# Antibody substitutions against a Nocardioides SRPBCC protein

The target is an SRPBCC domain-containing protein from Nocardioides: MDLSPIVVEQVVPVGPDAAFTAFTRDLGAWWDPRLTPDPATYTGVDLDPEVGGEVAMRHGDERFVWGRVSAWEPGVRYAQSFTLALDRAHPTSLEVTFAAEEGGTRVRLTHGGWTAENGHRRGTFGEWGLLLGRYAQHVAGAAG

The starting antibody Fv, numbered sequentially along each chain: VH: QVQLLESGAVLARPGTSVKISCKASGFNIKKYGMHWVKQRPGQGLEWIGGNYLRKGLTMYDPKFQGRVTITADTSTSTVFMELSSLRSEDTAVYYCARRGPSGFKYWGQGTLVTVSS VL: DIQMTQSPSSLSASVGDRVTITCKASQDIRLYLSWYQQKPEKAPKSLIYYAINLTDGVPSRFSGSGSGTDYTLTISSLQPEDFATYYCLQYYSYPLTFGGGTKVEIK

Predicted complex (target, then binder):
């Protein structure tokens, strides 16, 4: 059973602070509705921007909490617990780092915290590259 | 509190039409998909169609396409299903249900439609 | 159209038994599967959504598992109120389709 983190990267054409803001404040705008509990009722993501804050998908008047912020370091690092499509008793973790480089920011997303209890689900998370691509398109559109 | 209240039982003749209603309270019907589900006596559940007012979208199972029309009146918070060219196999209980993140969490009590000659 | 093959169609069990019901989809439905309980002359009641999430108010003895085409509802210790018919529903693509149902009867 492979319990190693899932890692994907993108380089985006904005500075680290703008990349961080686009990742966090705009999360609901670039997230793929097909990767929510119900695409038909999805309207966005509420993210409380502080350690311990809830990360919740909105569906009509209802909220689906799928994470809690574990790191909030603007322009540097965002992290949260991750329970979308997972048993809430055995959460995983999502970490996103932002590193300045010439011409933009290298954004690295790591989905880790795989254990014997949740590792059977790891194979269902093959779409992080597509999701980070949506984020990159969102950033490029705003920069353009 | 969320509630879906359906119209009363209907006795209809083959070849005619029936229109049943589902009055919603406790939520805004524009924010959710409102769906209809058929269950013949002693049989399983069968999806008919759904209406998403905010999206301007109505979808039907092909088996009912052309015979079923789902509409809504937001001023009365009521969804309707009209089924035409009734046949004996249309004898069933018809449920309305609200689609949300928990699937179909809220259901009407069901409307029995009986089609007999 | 996505076909949902639910098995078994019926089973007999005793209070305290572990019960397992399966649904197989004709194609990958990406966790867009829900489970419902229905008692005679009542509307269905939501149990599980998004394959594994317990609907609020549903006892923890109910659990969902699976991915891709193969999904399972488990009742870890059957209670008297659990004798009912159970249905899966795929909501990945239209038309939405239910499994054929599983009637759980007292032995």
């Amino acid at each position: 059973m492979d319990l190693s983190p899932i890692v994907v990267e993108q380089v985006v054409p904005v500075g680290p602070d703008a990349a961080f803001t686009a990742f966090t404040r705009d999360l609901g705008a670039w997230w793929d509705p097909r990767l929510t509990p119900d695409p038909a009722t999805y309207t966005g993501v509420d993210l409380d921007p502080e350690v311990g804050g809830e990360v919740a998908m909105r569906h009509g008047d209802e909220r689906f909490v799928w994470g809690r912020v574990s790191a909030w370091e603007p322009g540097v690092r965002y992290a949260q617990s991750f329970t979308l499509a997972l048993d809430r008793a055995h959460p995983t973790s999502l970490e996103v780092t932002f590193a300045a480089e010439e011409g933009g920011t290298r954004v690295r997303l790591t989905h880790g915290g795989w254990t014997a209890e949740n590792g059977h689900r790891r194979g269902t998370f093959g779409e992080w590259g597509l999701l980070l691509g949506r984020y990159a398109q969102h950033v490029a559109g705003a920069a353009g | 509190q969320v509630q879906l209240l359906e119209s009363g039982a209907v006795l209809a003749r083959p070849g005619t039409s029936v229109k049943i209603s589902c009055k919603a309270s406790g939520f805004n019907i524009k924010k959710y998909g409102m769906h209809w589900v058929k269950q013949r006596p002693g049989q399983g559940l069968e999806w008919i169609g759904g209406n998403y007012l905010r999206k301007g979208l109505t979808m039907y199972d092909p088996k009912f396409q052309g015979r079923v029309t789902i509409t809504a009146d937001t001023s009365t918070s009521t969804v309707f299903m009209e089924l035409s060219s009734l046949r004996s196999e249309d004898t069933a209980v018809y449920y309305c249900a609200r689609r949300g993140p928990s699937g179909f969490k809220y259901w009407g009590q069901g409307t029995l439609v009986t089609v007999s000659s | 159209d996505i076909q949902m093959t639910q098995s078994p169609s019926s089973l007999s069990a005793s209070v305290g038994d572990r019960v397992t019901i399966t649904c197989k989809a004709s194609q990958d439905i990406r966790l867009y599967l829900s489970w419902y309980q229905q008692k005679p002359e009542k509307a269905p009641k939501s149990l599980i959504y998004y394959a594994i999430n317990l609907t609020d108010g549903v006892p923890s003895r109910f659990s969902g598992s699976g991915s891709g085409t193969d999904y399972t509802l488990t009742i870890s210790s059957l209670q008297p109120e659990d004798f009912a018919t159970y249905y899966c529903l795929q909501y990945y693509s239209y038309p939405l389709t239910f499994g054929g149902g599983t009637k759980v009867e007292i032995k």

All structures and outcomes here are computed predictions, and none has been checked by experiment.

## Light-chain CDR1 and heavy-chain CDR2

Does arginine in place of light-chain Tyr32 leave the target bound more firmly than the starting design does?

Prediction: Yes, more firmly. The starting design cannot be placed on the target with confidence, whereas the new CDR1 arginine hydrogen-bonds to the backbone of target Arg34 and Thr36. Arginine offers several hydrogen-bond donors on a long side chain, which may let it anchor this target loop. The variant becomes the parent, the design on which the next round builds.

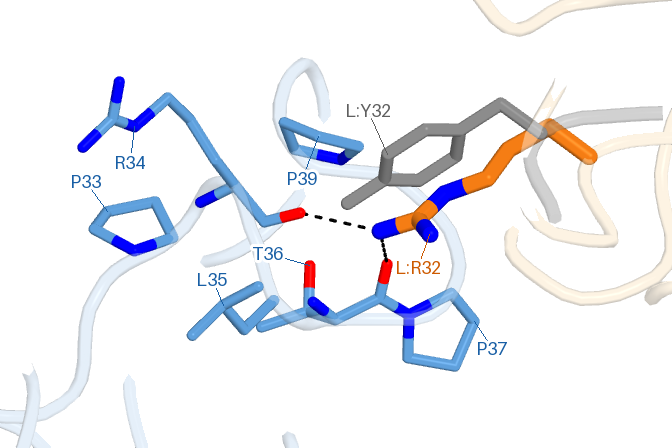
Arginine (orange) in place of light-chain Tyr32 (gray), with target residues including Arg34 and Thr36 in blue. Throughout, dashed lines are the polar contacts of just the one model drawn; the text follows the consensus of the predictions, so the two can differ.

In terms of binding, is arginine in place of heavy-chain Tyr52 an improvement or a regression?

Prediction: Neither; it performs about on par with the parent. This CDR2 tyrosine rests against target Ala40 and Thr41, while arginine finds no lasting partner. New contacts elsewhere may compensate: heavy-chain Leu53 meets target Thr41, and light-chain Tyr91 hydrogen-bonds to the backbone of target Pro37. The parent keeps its tyrosine.

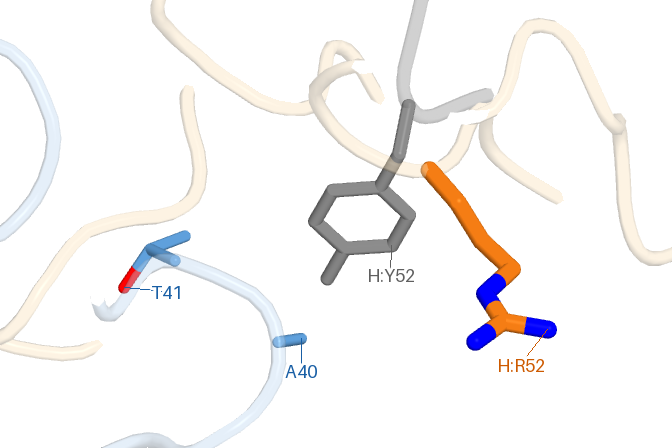
Arginine in place of heavy-chain Tyr52, with target Ala40 and Thr41.

## Heavy-chain position 101

Would leucine in place of heavy-chain Pro101, in CDR3, disrupt binding?

Prediction: No, it greatly enhances binding. Proline lies against target His59 and Glu62. Leucine keeps both, reaches target Pro37 and Phe64, and hydrogen-bonds to Glu62 through its backbone. The gain plausibly comes from a better nonpolar fit and a backbone NH, which proline lacks.

Elsewhere, light-chain Asn53 meets target Phe64 and light-chain Tyr91 bonds to the backbone of target Pro37, while heavy-chain Tyr32 loses its packing with target Asp61 and its bond to the Glu62 backbone. Leucine is carried forward.

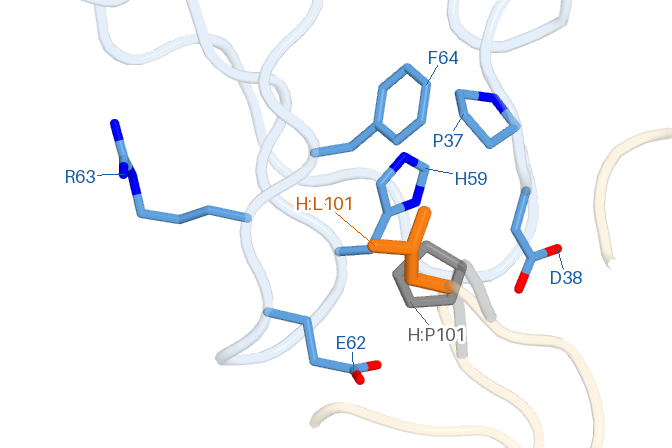
Leucine in place of heavy-chain Pro101, with target Pro37, His59, Glu62 and Phe64.

What's the verdict on histidine in place of heavy-chain Leu101?

Prediction: Unfavourable, with much weaker binding. Histidine retains most of leucine's contacts and adds a hydrogen bond to target Glu62, and heavy-chain Arg99 settles against target Asp38. The contact with target Pro37 disappears, however, suggesting that an extra polar bond cannot replace leucine's nonpolar fit. Leucine stays.

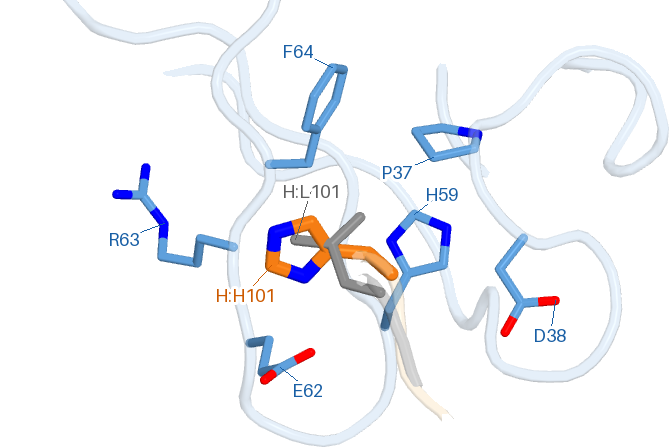
Histidine in place of heavy-chain Leu101, with target Pro37, His59, Glu62 and Phe64.

Does tryptophan in place of heavy-chain Leu101 give a firmer hold than the parent has?

Prediction: No, a far looser one. Leucine nestles among target Pro37, His59, Glu62 and Phe64, but with tryptophan no reliable arrangement of the complex emerges. The double ring may be too bulky, though there are no contacts to confirm this. The substitution is dropped.

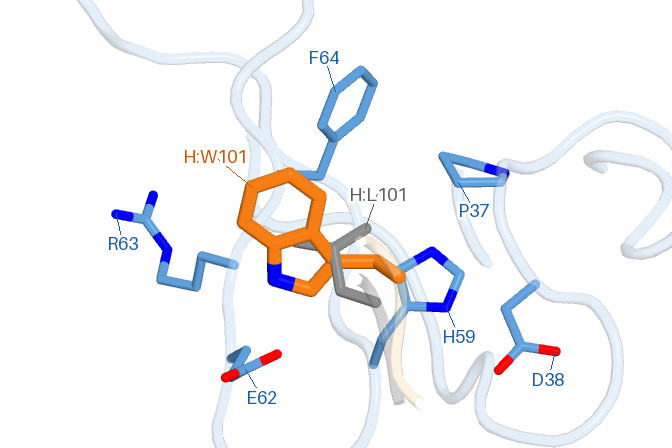
Tryptophan in place of heavy-chain Leu101, with target Pro37, His59, Glu62 and Phe64.

## Tyrosines on both chains

Is glutamine in place of light-chain Tyr49 an improvement or a regression in binding?

Prediction: A large regression. Although it belongs to the framework, this tyrosine leans against target Phe64, and glutamine makes no consistent contact. A flexible, polar amide is probably a poor substitute for an aromatic ring beside phenylalanine. The parent is unchanged.

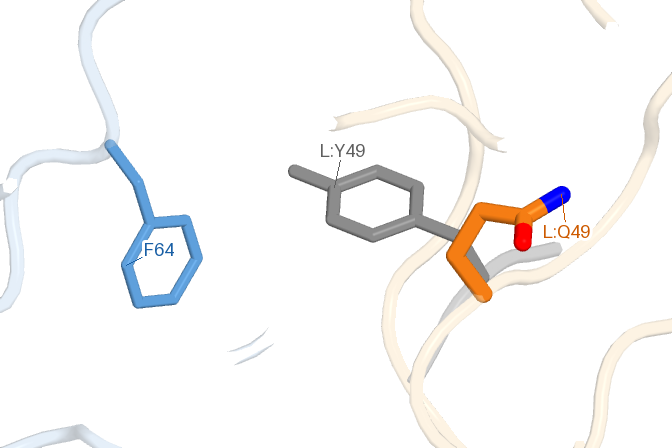
Glutamine in place of light-chain Tyr49, with target Phe64.

Would arginine in place of heavy-chain Tyr32 disrupt binding?

Prediction: Yes, severely. This CDR1 tyrosine touches target Gly60 and hydrogen-bonds to the backbone of target Asp61. Arginine instead forms salt bridges with target Asp61 and Glu62 and lies along the latter. Meanwhile, heavy-chain Lys31 loses its packing and salt bridge with Asp61, and heavy-chain Arg98 loses its bridge to Glu62. The new charge seems to displace existing partners, and it is not kept.

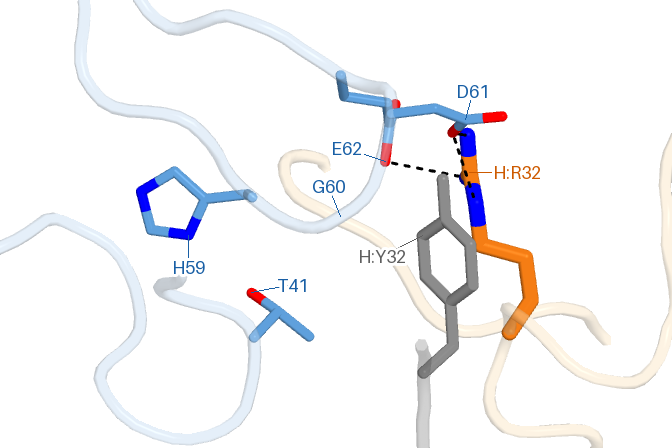
Arginine in place of heavy-chain Tyr32, with target Gly60, Asp61 and Glu62.

What's the verdict on arginine in place of light-chain Tyr50?

Prediction: Unfavourable, with far weaker binding. This CDR2 tyrosine spans two target loops, touching Thr36 and Pro37 in one and Leu84 and Ala85 in the other. With arginine, the antibody's placement becomes uncertain. The largely nonpolar patch probably suits a broad ring better than a charge, and tyrosine remains.

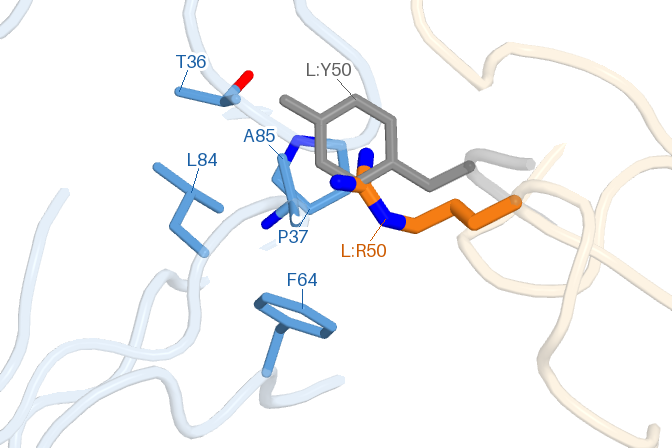
Arginine in place of light-chain Tyr50, with target Thr36, Pro37, Leu84 and Ala85.

## The light chain near target Ala85

With aspartate in place of light-chain Leu31, is the target bound more firmly?

Prediction: No, less firmly. The CDR1 leucine only grazes target Ala85 and Arg121. Aspartate forms a salt bridge with Arg121, which sits in a helix, but light-chain Tyr50 loses contact with target Thr36, and light-chain Ile52 with Ala85. The lost packing appears to outweigh the charge pair. Leucine is retained.

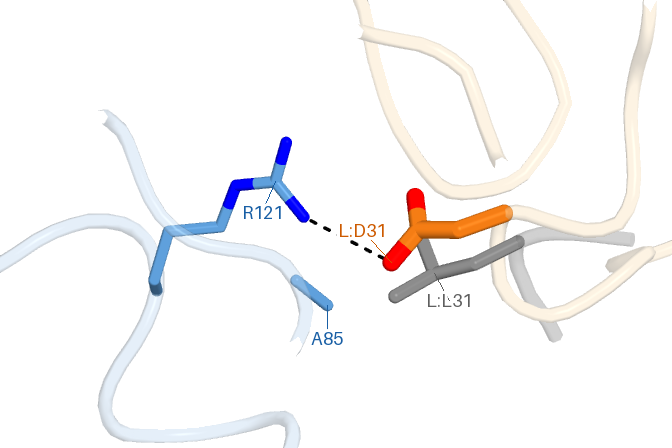
Aspartate in place of light-chain Leu31, with target Ala85 and Arg121.

For binding, is alanine in place of light-chain Ile52 a step up or down from the parent?

Prediction: A large step down. The CDR2 isoleucine covers target Ala85 and Leu86, and alanine seems too short to stay in touch with either. Light-chain Leu31 gains contact with Ala85, apparently without making up for the missing hydrophobic bulk. Isoleucine stays.

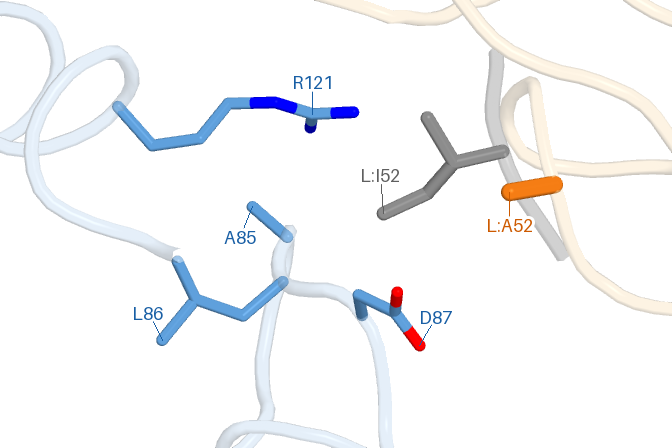
Alanine in place of light-chain Ile52, with target Ala85 and Leu86.

## Heavy-chain CDR3 and the CDR1 loops

Would tyrosine in place of heavy-chain Gly100 disrupt binding?

Prediction: Yes, binding is badly disrupted. This CDR3 glycine just brushes target Asp38, Thr41 and Glu62. Tyrosine presses against Glu62, and light-chain Leu31 meets target Ala85. However, heavy-chain Lys31 loses its packing and salt bridge with target Asp61, and heavy-chain Tyr32 leaves target Gly60. The ring may crowd these neighbours away from the target. Glycine remains.

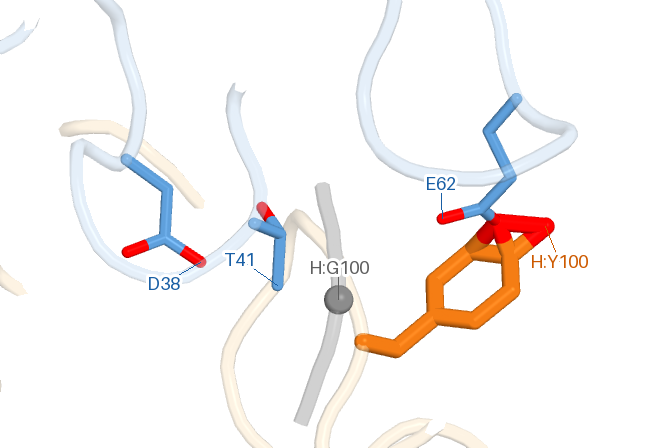
Tyrosine in place of heavy-chain Gly100, with target Asp38, Thr41 and Glu62.

What's the verdict on histidine in place of heavy-chain Arg99?

Prediction: Favourable, as binding improves. The CDR3 arginine forms a salt bridge with target Asp38, whereas histidine makes only glancing contact with target Asp38 and Thr41. These contacts do not explain the gain, but they suggest that the bridge is dispensable. The histidine variant becomes the parent.

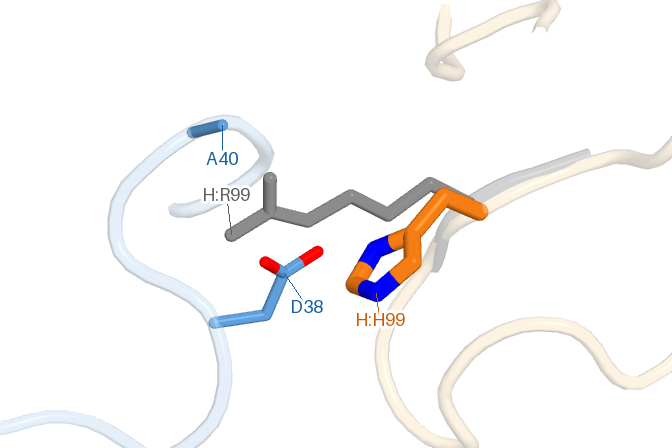
Histidine in place of heavy-chain Arg99, with target Asp38 and Ala40.

Does phenylalanine in place of heavy-chain Leu101 leave the target bound more firmly than this new parent does?

Prediction: No, much less firmly. Phenylalanine still touches target His59, Glu62 and Phe64 and adds Arg63, but it gives up target Pro37 and the backbone hydrogen bond to Glu62. Being hydrophobic is apparently not enough, and a flat ring may fit less well than leucine's compact branch. Leucine is kept.

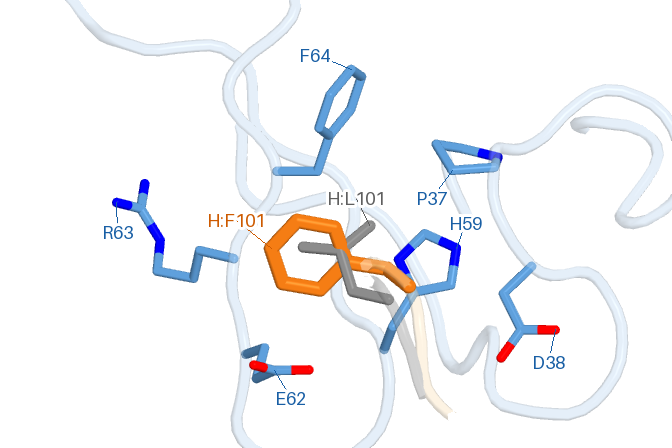
Phenylalanine in place of heavy-chain Leu101, with target Pro37, Glu62, Arg63 and Phe64.

With heavy-chain His99 now next door, is tyrosine in place of heavy-chain Gly100 an improvement or a regression?

Prediction: A large regression in binding. Where glycine skims target Asp38, Thr41 and Glu62, tyrosine both rests on Glu62 and hydrogen-bonds to it, while heavy-chain Tyr32 loses its own packing there. Both rounds with this substitution cost neighbouring contacts, which suggests there is little spare room. The parent keeps glycine.

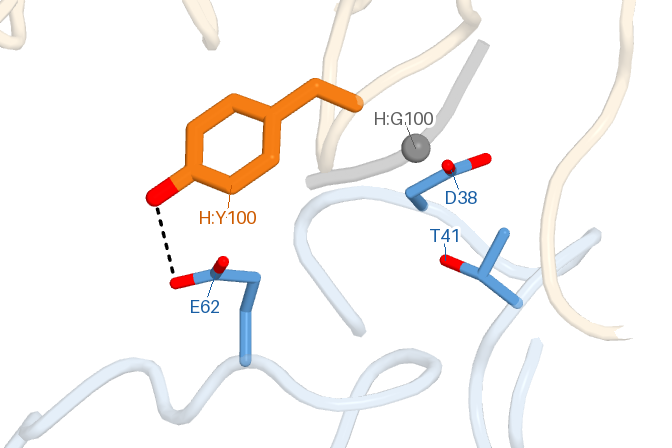
Tyrosine in place of heavy-chain Gly100, with target Asp38, Thr41 and Glu62.

Would lysine in place of light-chain Arg30 disrupt binding?

Prediction: No, binding looks essentially undisturbed. The CDR1 arginine makes a salt bridge with target Glu127, which lysine hardly reaches. Either the bridge contributes little or a nearby positive charge is sufficient. With no clear gain, the parent retains arginine.

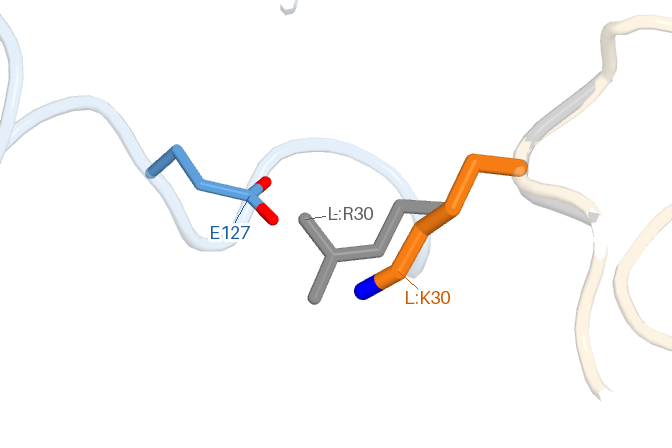
Lysine in place of light-chain Arg30, with target Glu127.

What's the verdict on proline in place of heavy-chain Leu101, restoring the starting residue?

Prediction: Unfavourable, with much weaker binding. Proline touches target His59 and Glu62 but forfeits Pro37, Phe64 and the backbone hydrogen bond to Glu62. Light-chain Ile52 also slips off target Ala85. This mirrors the round that introduces leucine, supporting the idea that its reach and backbone NH matter. Leucine stays.

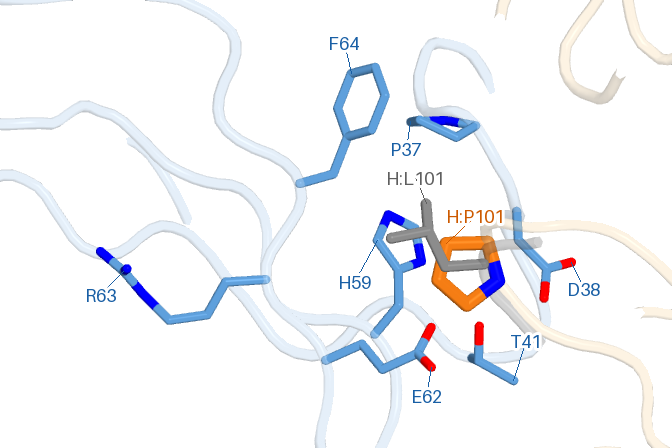
Proline in place of heavy-chain Leu101, with target Pro37, His59, Glu62 and Phe64.

In the parent carrying heavy-chain His99, does arginine in place of heavy-chain Tyr32 hold the target more firmly?

Prediction: No, far less firmly. Tyrosine here lies against target Gly60 and Glu62 and hydrogen-bonds to the backbone of target Asp61. Arginine again bridges to both acids and rests on Glu62, and heavy-chain Lys31 again loses its packing and salt bridge with Asp61. Competition for that acid would fit both rounds. Tyrosine is kept.

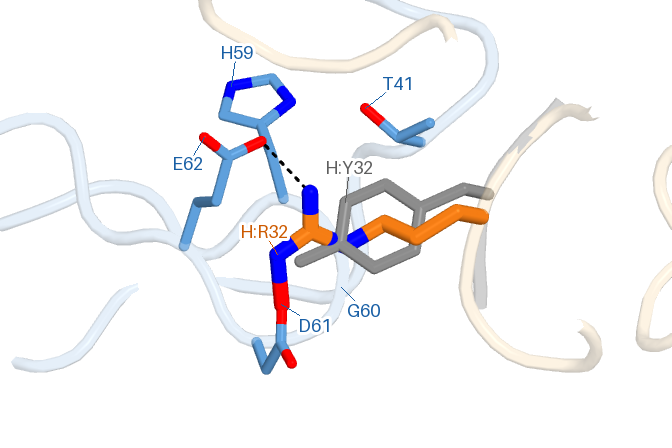
Arginine in place of heavy-chain Tyr32, with target Gly60, Asp61 and Glu62.

## The whole interface

The best design has arginine in place of light-chain Tyr32, leucine in place of heavy-chain Pro101 and histidine in place of heavy-chain Arg99. It is predicted to bind far better than the start, with a confidently modelled interface.

Its sequence is: VH: QVQLLESGAVLARPGTSVKISCKASGFNIKKYGMHWVKQRPGQGLEWIGGNYLRKGLTMYDPKFQGRVTITADTSTSTVFMELSSLRSEDTAVYYCARHGLSGFKYWGQGTLVTVSS VL: DIQMTQSPSSLSASVGDRVTITCKASQDIRLRLSWYQQKPEKAPKSLIYYAINLTDGVPSRFSGSGSGTDYTLTISSLQPEDFATYYCLQYYSYPLTFGGGTKVEIK

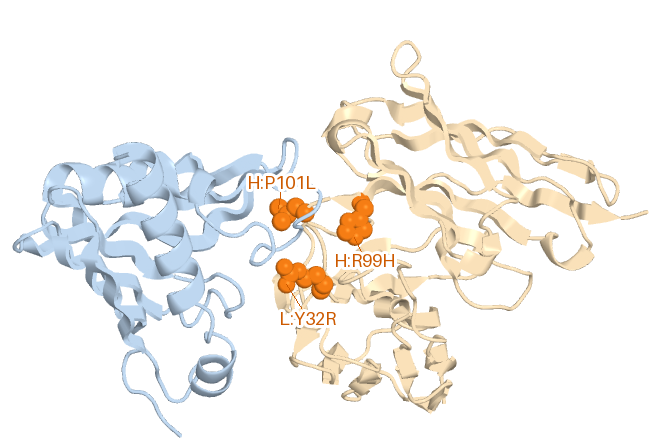
The final complex, with the target pale blue, the antibody pale orange and the side chains that differ from the start as orange spheres.

What does this target want from a binder?

The predictions favour well-fitted nonpolar contact. Heavy-chain position 101 does best with leucine, whose branched side chain reaches target Pro37 and Phe64 while its backbone bonds to target Glu62. On the light chain, they favour aromatic rings at 49, against target Phe64, and at 50, across the target's Pro37 and Leu84 loops, with a substantial aliphatic side chain at 52 for target Ala85 and Leu86.

Among polar contacts, they favour light-chain Arg32 bonding to the target backbone, and heavy-chain Tyr32 beside target Asp61 and Glu62, leaving those acids to heavy-chain Lys31 and Arg98. In heavy-chain CDR3, histidine is preferred to arginine at 99, and glycine to tyrosine at 100.

The predictions argue against proline or aromatic rings at heavy-chain 101, against trimming light-chain 52 or making 49 and 50 more polar, and against adding salt bridges at the expense of neighbouring contacts.